The target was a BolA family transcriptional regulator.

Target sequence: MVIAIHELERIVKQSFPDADIKIHDLAGDDDHYHLKINSKCFLGKTKIEQHKMVYKALEGQSIHALQLETNT

Starting binder sequence: SIERDMQEFLDAMVRRGLSPENAEFLRAFMRRVARWARKGSISDRIVRMAARRALRTLRREGDLLAGYLTFHRIVTDAD

In silico complex, binder last:
């Protein structure tokens, strides 16, 4: 079961309530998403650490491919 | 194998100072990629290319982030 875009957005917003979030379904298949997150929670962290925080928030979700942009 | 190529890249990242916490994250991400490959969602060829290119980038630039982002972008590309 793949996650719908609005559920992906809900989960991300839940974990990063201060974030500016933009999500695009790249292939229209509910399986390939581009997620852009700007959040002050990322301040002072490397990109690897920022990605880790996002993937931790998505733990337990069935997401195949996620192009991920994280910024402060 | 895809596992061997990914392990070689991970080992190189660790040797160049990737923290234990970030190494565990990368290892877990690689397991996810392996699951994608077993399900046919990404080809073994693409995964091997990603690992090899990331390793080459890491060795050329000496930059852990450049290595990680090269690997991540290739394996998550919709194309």
């Amino acid at each position: 079961m793949v996650i719908a875009i609005h559920e992906l957005e809900r989960i991300v917003k839940q974990s990063f309530p201060d974030a500016d979030i933009k999500i695009h379904d790249l292939a229209g298949d509910d399986d390939h998403y581009h997620l852009k997150i700007n959040s002050k929670c990322f301040l002072g962290k490397t990109k690897i650490e920022q990605h880790k925080m996002v993937y931790k928030a998505l733990e337990g979700q069935s997401i195949h491919a996620l192009q991920l942009e994280t910024n402060t | 194998s895809i596992e061997r190529d990914m392990q070689e890249f991970l080992d190189a990242m660790v040797r160049r100072g990737l923290s234990p916490e970030n190494a565990e994250f990368l290892r877990a991400f690689m397991r996810r990629v392996a699951r994608w490959a077993r399900k046919g969602s990404i080809s073994d060829r693409i995964v091997r290319m990603a690992a090899r290119r990331a390793l080459r980038t890491l060795r050329r630039e000496g930059d852990l982030l450049a290595g990680y982002l090269t690997f991540h972008r290739i394996v998550t590309d919709a194309d």

All structures and outcomes here come from comparing predicted complexes, and none was measured.

The first candidate carried F29A, in helix 2 of the binder, where Phe29 rested against Tyr55 of a target helix. It was predicted to bind far worse than the starting design. The calculation found no reliable placement for it, which suggested that a methyl group could not replace the fit of the phenyl ring against the target's tyrosine.

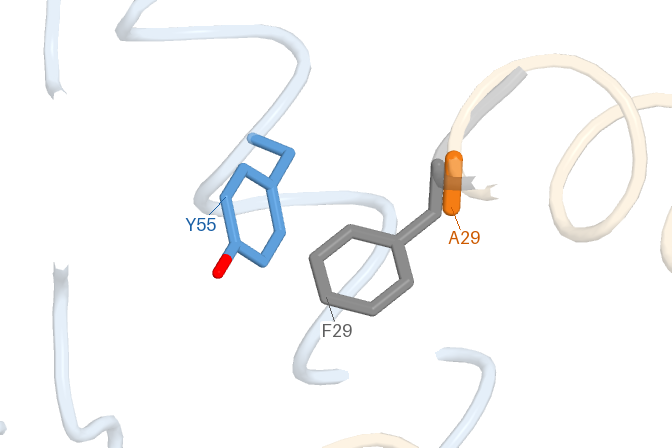
F29A beside target Tyr55, with the old side chain in gray, the new one in orange and target residues in blue. In every panel, a dashed line is a polar contact in that particular model; only those that persist from model to model count as bonds in the text.

D79A changed the binder's C-terminal residue, a loop aspartate with no lasting contact with the target. The modelled interface improved, and the edit was carried forward in the best design so far. The backbone of Ala79 formed a hydrogen bond to target His64. Elsewhere, binder Asn22 gained a hydrogen bond to target Lys52, and binder Trp36 settled against target Ala65. A small, uncharged side chain may have let the end of the chain approach closely enough to bond through its backbone.

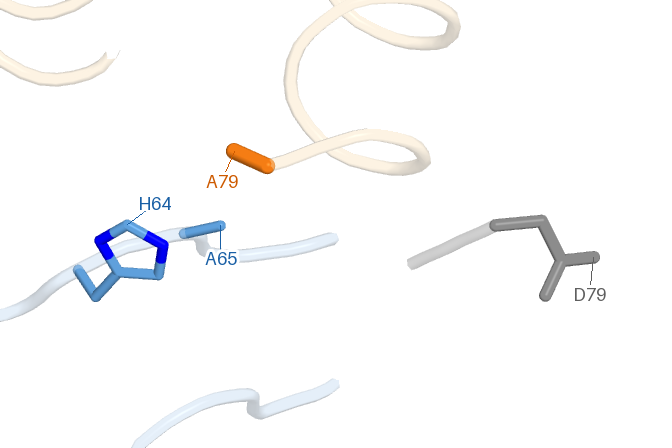
D79A with target His64 and Ala65, the old binder superimposed on the new pose.

F29W put a larger aromatic ring in place of the binder phenylalanine that lay against target Tyr55. The calculation strongly disfavored this candidate and gave it no dependable pose. Since alanine had also fared badly, the position seemed to need the size and shape of phenylalanine, with aromatic character alone being insufficient.

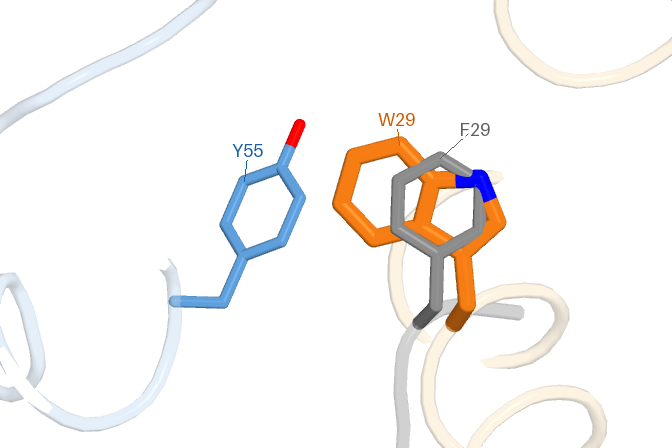
F29W beside target Tyr55.

Y68S altered helix 4 of the binder, where Tyr68 lay against target Ile48 and His51 and was hydrogen-bonded to the histidine. Predicted binding was much worse, and the arrangement of the complex became uncertain. Serine retains a hydroxyl group, but it was probably too short to reach the same partner, and it had no ring to cover the target helix.

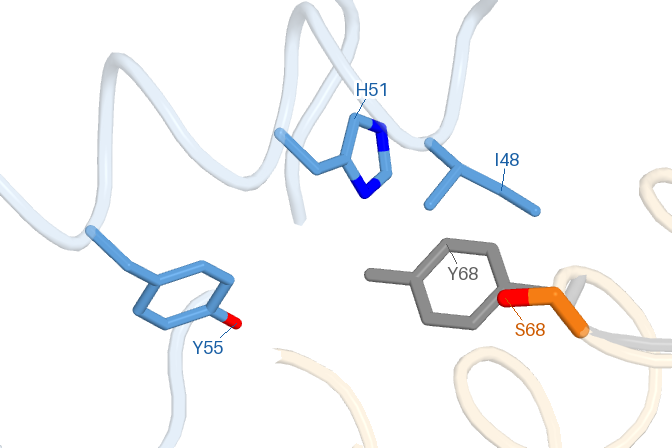
Y68S with target Ile48, His51 and Tyr55, the variant superimposed on the earlier design's pose.

F25I replaced a phenylalanine in binder helix 2 that nestled among target Ile48, His51, Lys52 and Tyr55. The modelled interface deteriorated sharply, leaving no trustworthy pose to inspect. Isoleucine is also hydrophobic, so the likely loss was the broad, flat ring, which could span successive turns of the target helix as a shorter, branched side chain could not.

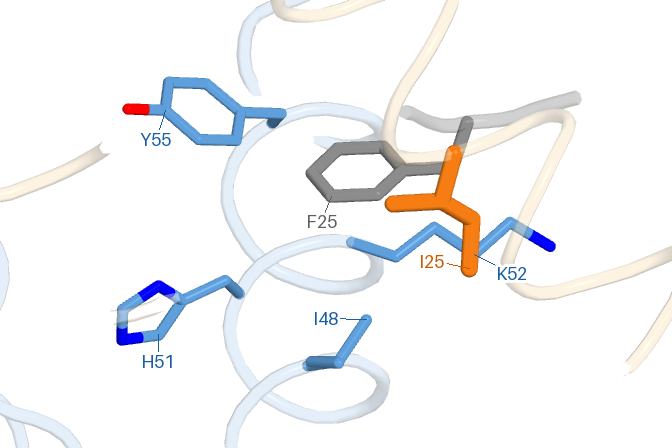
F25I among target Ile48, His51, Lys52 and Tyr55.

M13R lay in helix 1 of the binder, where the methionine only grazed target Ile48. This candidate was predicted to bind worse. Arg13 found no stable partner on the target, and binder Phe29 lost its contact with target Tyr55. The methionine may have supported the packing of the binder's own helices, so that a charge here disturbed the binding face indirectly.

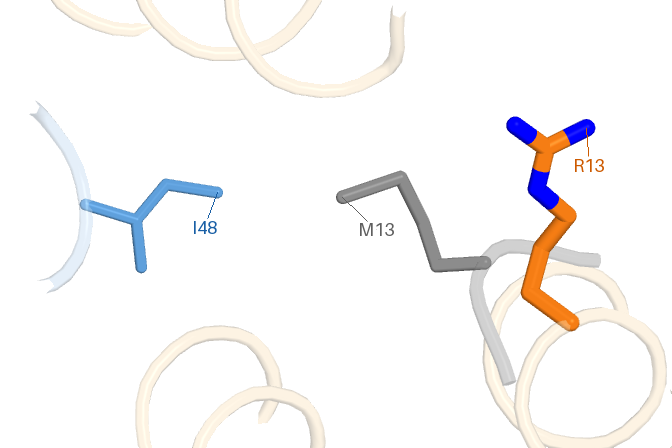
M13R near target Ile48.

Y68L substituted an aliphatic side chain for the binder tyrosine that covered target Ile48 and bonded to target His51. It was heavily disfavored by the calculation, which could not place the binder with any certainty. Neither the hydroxyl of serine nor the hydrophobic bulk of leucine had sufficed, implying that the site benefited from the way tyrosine combines a ring with a hydrogen-bonding tip.

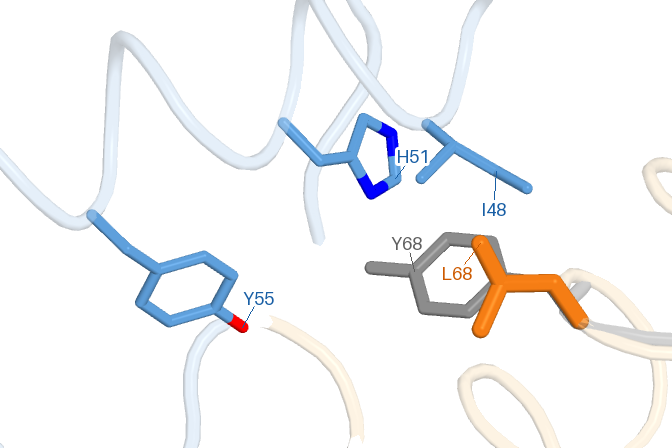
Y68L with target Ile48, His51 and Tyr55, the variant overlaid on the earlier design's pose.

D77A removed a carboxylate in binder helix 4 that formed a hydrogen bond with Gln67, on a target strand. The candidate was predicted to bind better, and D77A+D79A became the best design so far. Ala77 merely brushed target Gln67, so the contacts did not explain the gain. Alanine favors helices more than aspartate does, and this may have outweighed the lost bond.

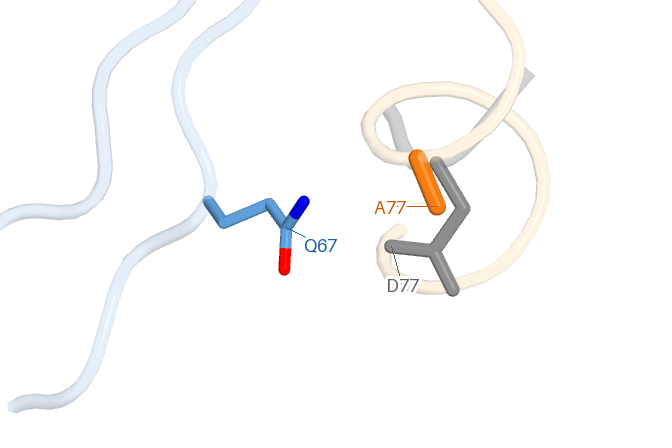
D77A beside target Gln67.

F25D introduced an acid where the binder's phenyl ring met target Ile48, His51, Lys52 and Tyr55. The modelled interface deteriorated greatly. Asp25 lay against target Lys52 and formed a salt bridge with it, and binder His72 gained contact with target His51. However, the ring's other contacts disappeared, as did the bond from binder Asn22 to target Lys52. As with isoleucine, the missing aromatic surface was the probable cause, and a charge pair did not appear to compensate.

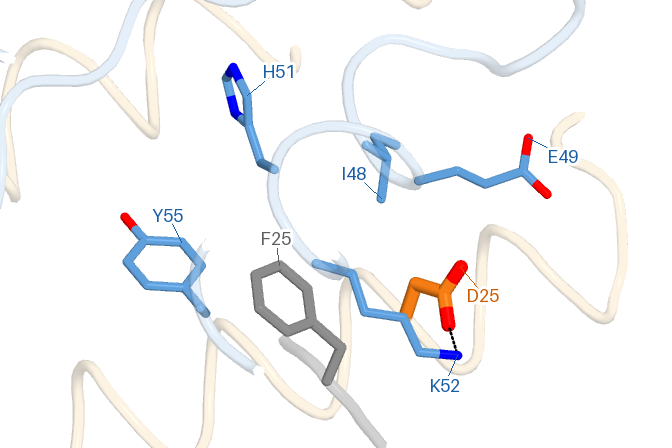
F25D with target Ile48, Glu49, His51, Lys52 and Tyr55.

T76M lengthened a side chain in binder helix 4 that sat against Leu66 and Gln67 of the target strand. The candidate was predicted to bind far worse and had no well-defined position on the target. The compact threonine presumably suited a close approach of helix to strand that left little room for methionine.

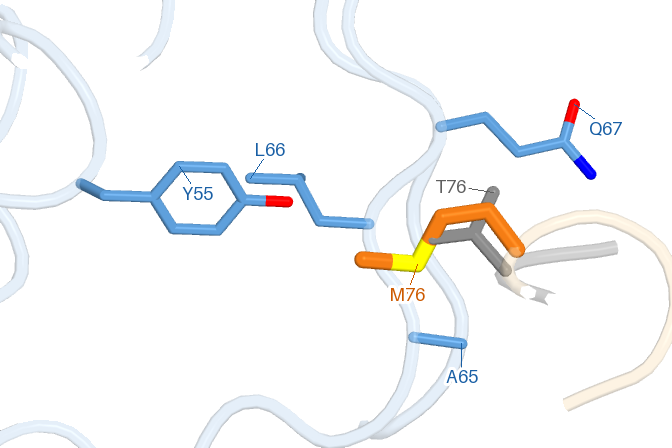
T76M with target Tyr55, Ala65, Leu66 and Gln67.

H72I, one turn earlier in the same binder helix, replaced a histidine that both leaned on target Tyr55 and hydrogen-bonded to it. The calculation disfavored the edit by a wide margin. Ile72 made no persistent contact, and the losses spread: binder Asn22 no longer bonded to target Lys52, while binder Phe25 and Trp36 parted from target His51 and Ala65, respectively. The polar imidazole ring therefore seemed to help seat the whole binding face.

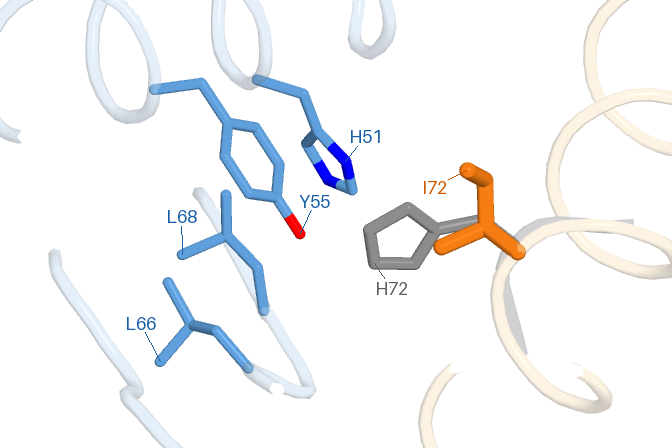
H72I with target His51, Tyr55, Leu66 and Leu68.

R32D reversed a charge in binder helix 2, where the arginine donated a hydrogen bond to the backbone of Ile63 in a target loop. Predicted binding worsened. Asp32 did not engage the target steadily, and binder Phe29 came away from target Tyr55. Aspartate is short and cannot normally donate a hydrogen bond to a backbone carbonyl, which plausibly accounted for the decline.

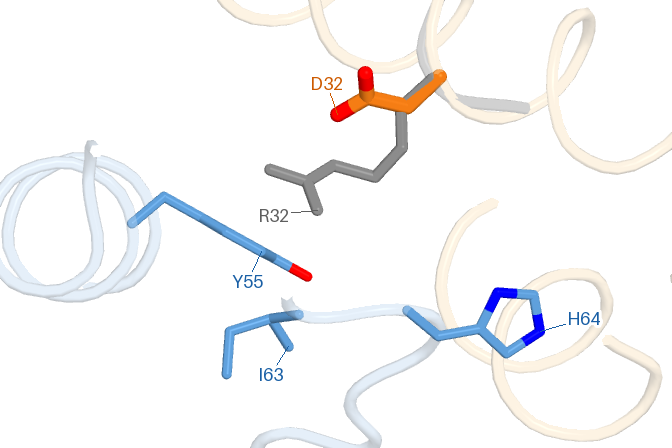
R32D with target Tyr55, Ile63 and His64.

S41R changed a binder loop serine that made only glancing contact with target His64. The modelled interface was about as good as before, and the edit was not kept. Arg41 did lie against that histidine and form a hydrogen bond with it. The cost of ordering a long, flexible side chain at the edge of the site may have cancelled the benefit.

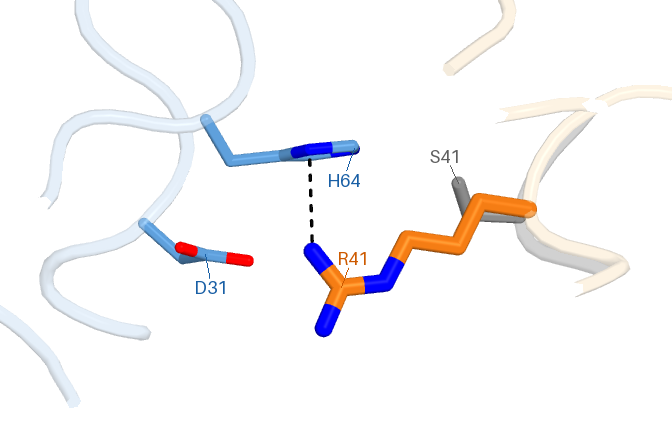
S41R near target Asp31 and His64.

A79Q enlarged the binder's terminal alanine, whose backbone was hydrogen-bonded to target His32 and His64 in the best design so far. This candidate was strongly disfavored by the calculation. Gln79 bonded to target His64 and touched target Ala65, but the earlier pattern of backbone bonds, including the link to target His32, was lost. Alanine had now ranked above both aspartate and glutamine, suggesting that small size mattered here beyond the absence of charge.

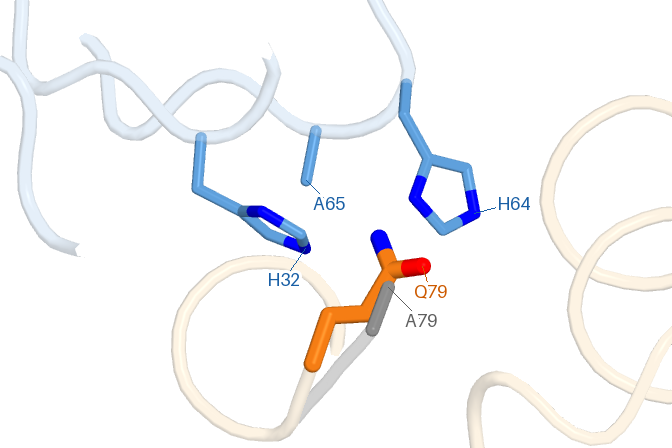
A79Q with target His32, His64 and Ala65.

L65D placed an acid near the start of binder helix 4, where the leucine had rested on target Lys47. The candidate was predicted to bind far better, making L65D+D77A+D79A the best design so far. Asp65 fitted against target Thr46 and Lys47 and formed hydrogen bonds to the backbone of target Lys47 and Ile48. Binder Leu69 also came to lie on target Lys47, and binder His72 on target His51. Backbone amides in the first turn of a helix lack partners within it, so the carboxylate probably capped the target helix and drew the neighboring surfaces together.

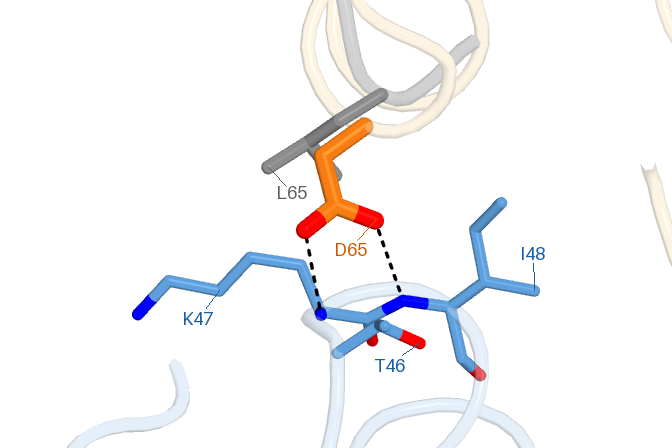
L65D with target Thr46, Lys47 and Ile48.

L64E put an acid at the adjacent position of binder helix 4, whose leucine only skimmed target Ile48. Predicted binding was essentially unchanged, and the leucine was retained. Glu64 touched the same target residue just as lightly, so this position appeared too peripheral for the change in chemistry to matter.

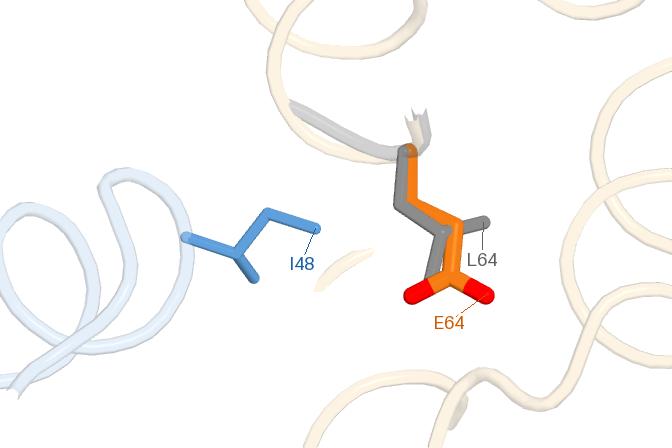
L64E near target Ile48.

L69F exchanged the leucine in binder helix 4 that lay along target Lys47 for an aromatic residue. The modelled interface deteriorated. Phe69 kept no consistent contact with the target, perhaps because a rigid ring could not follow the lysine's aliphatic stem as leucine had.

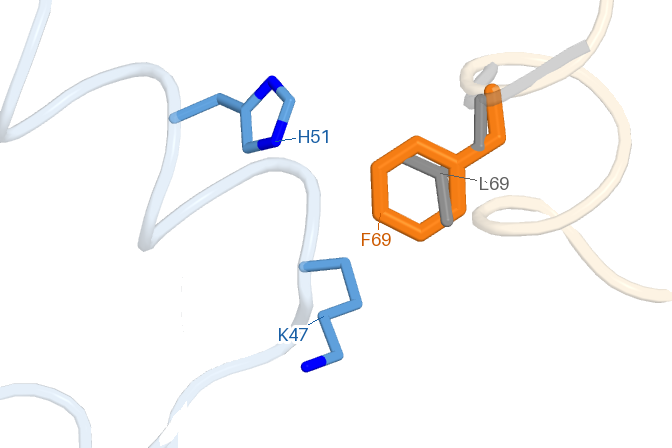
L69F with target Lys47 and His51.

The best design overall was L65D+D77A+D79A, which had a confidently modelled interface and was predicted to bind far better than the start.

Final binder sequence: SIERDMQEFLDAMVRRGLSPENAEFLRAFMRRVARWARKGSISDRIVRMAARRALRTLRREGDLDAGYLTFHRIVTAAA

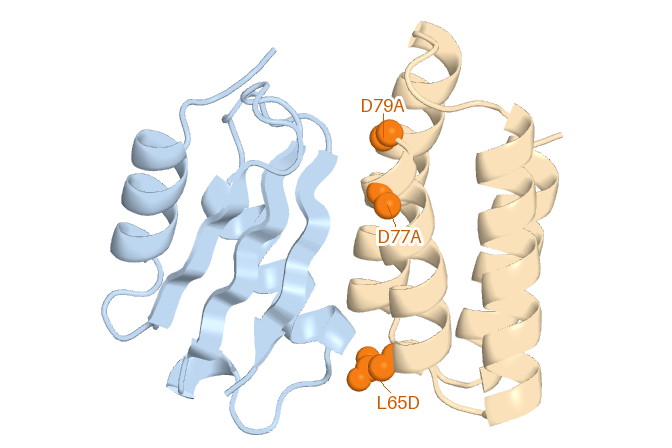
The whole final complex, with the target in pale blue, the binder in pale orange and the side chains that differ from the start as orange spheres.

Taken together, the predictions favored a binder that covered the target helix bearing Ile48, His51, Lys52 and Tyr55 with well-fitted rings: phenylalanine at binder positions 25 and 29, and hydrogen-bonding tyrosine and histidine at 68 and 72. At the start of that target helix, they favored binder Asp65 against the backbone, with binder Leu69 alongside target Lys47. Near the target strand they preferred compact binder residues, namely Thr76, Ala77 and Ala79, the last bonding through its backbone. Binder Asn22 and Trp36 also contacted the target, although neither was varied.

The calculations disfavored replacing those rings with any of the side chains tried, whether smaller, larger or charged, as well as adding bulk at binder positions 69, 76 or 79. They also disfavored arginine in place of binder Met13 and aspartate in place of binder Arg32, whereas binder positions 41 and 64 tolerated charged residues without benefit. A new salt bridge or side-chain hydrogen bond did not by itself improve predicted binding, which appeared to depend more on close fit and on hydrogen bonds involving the backbone.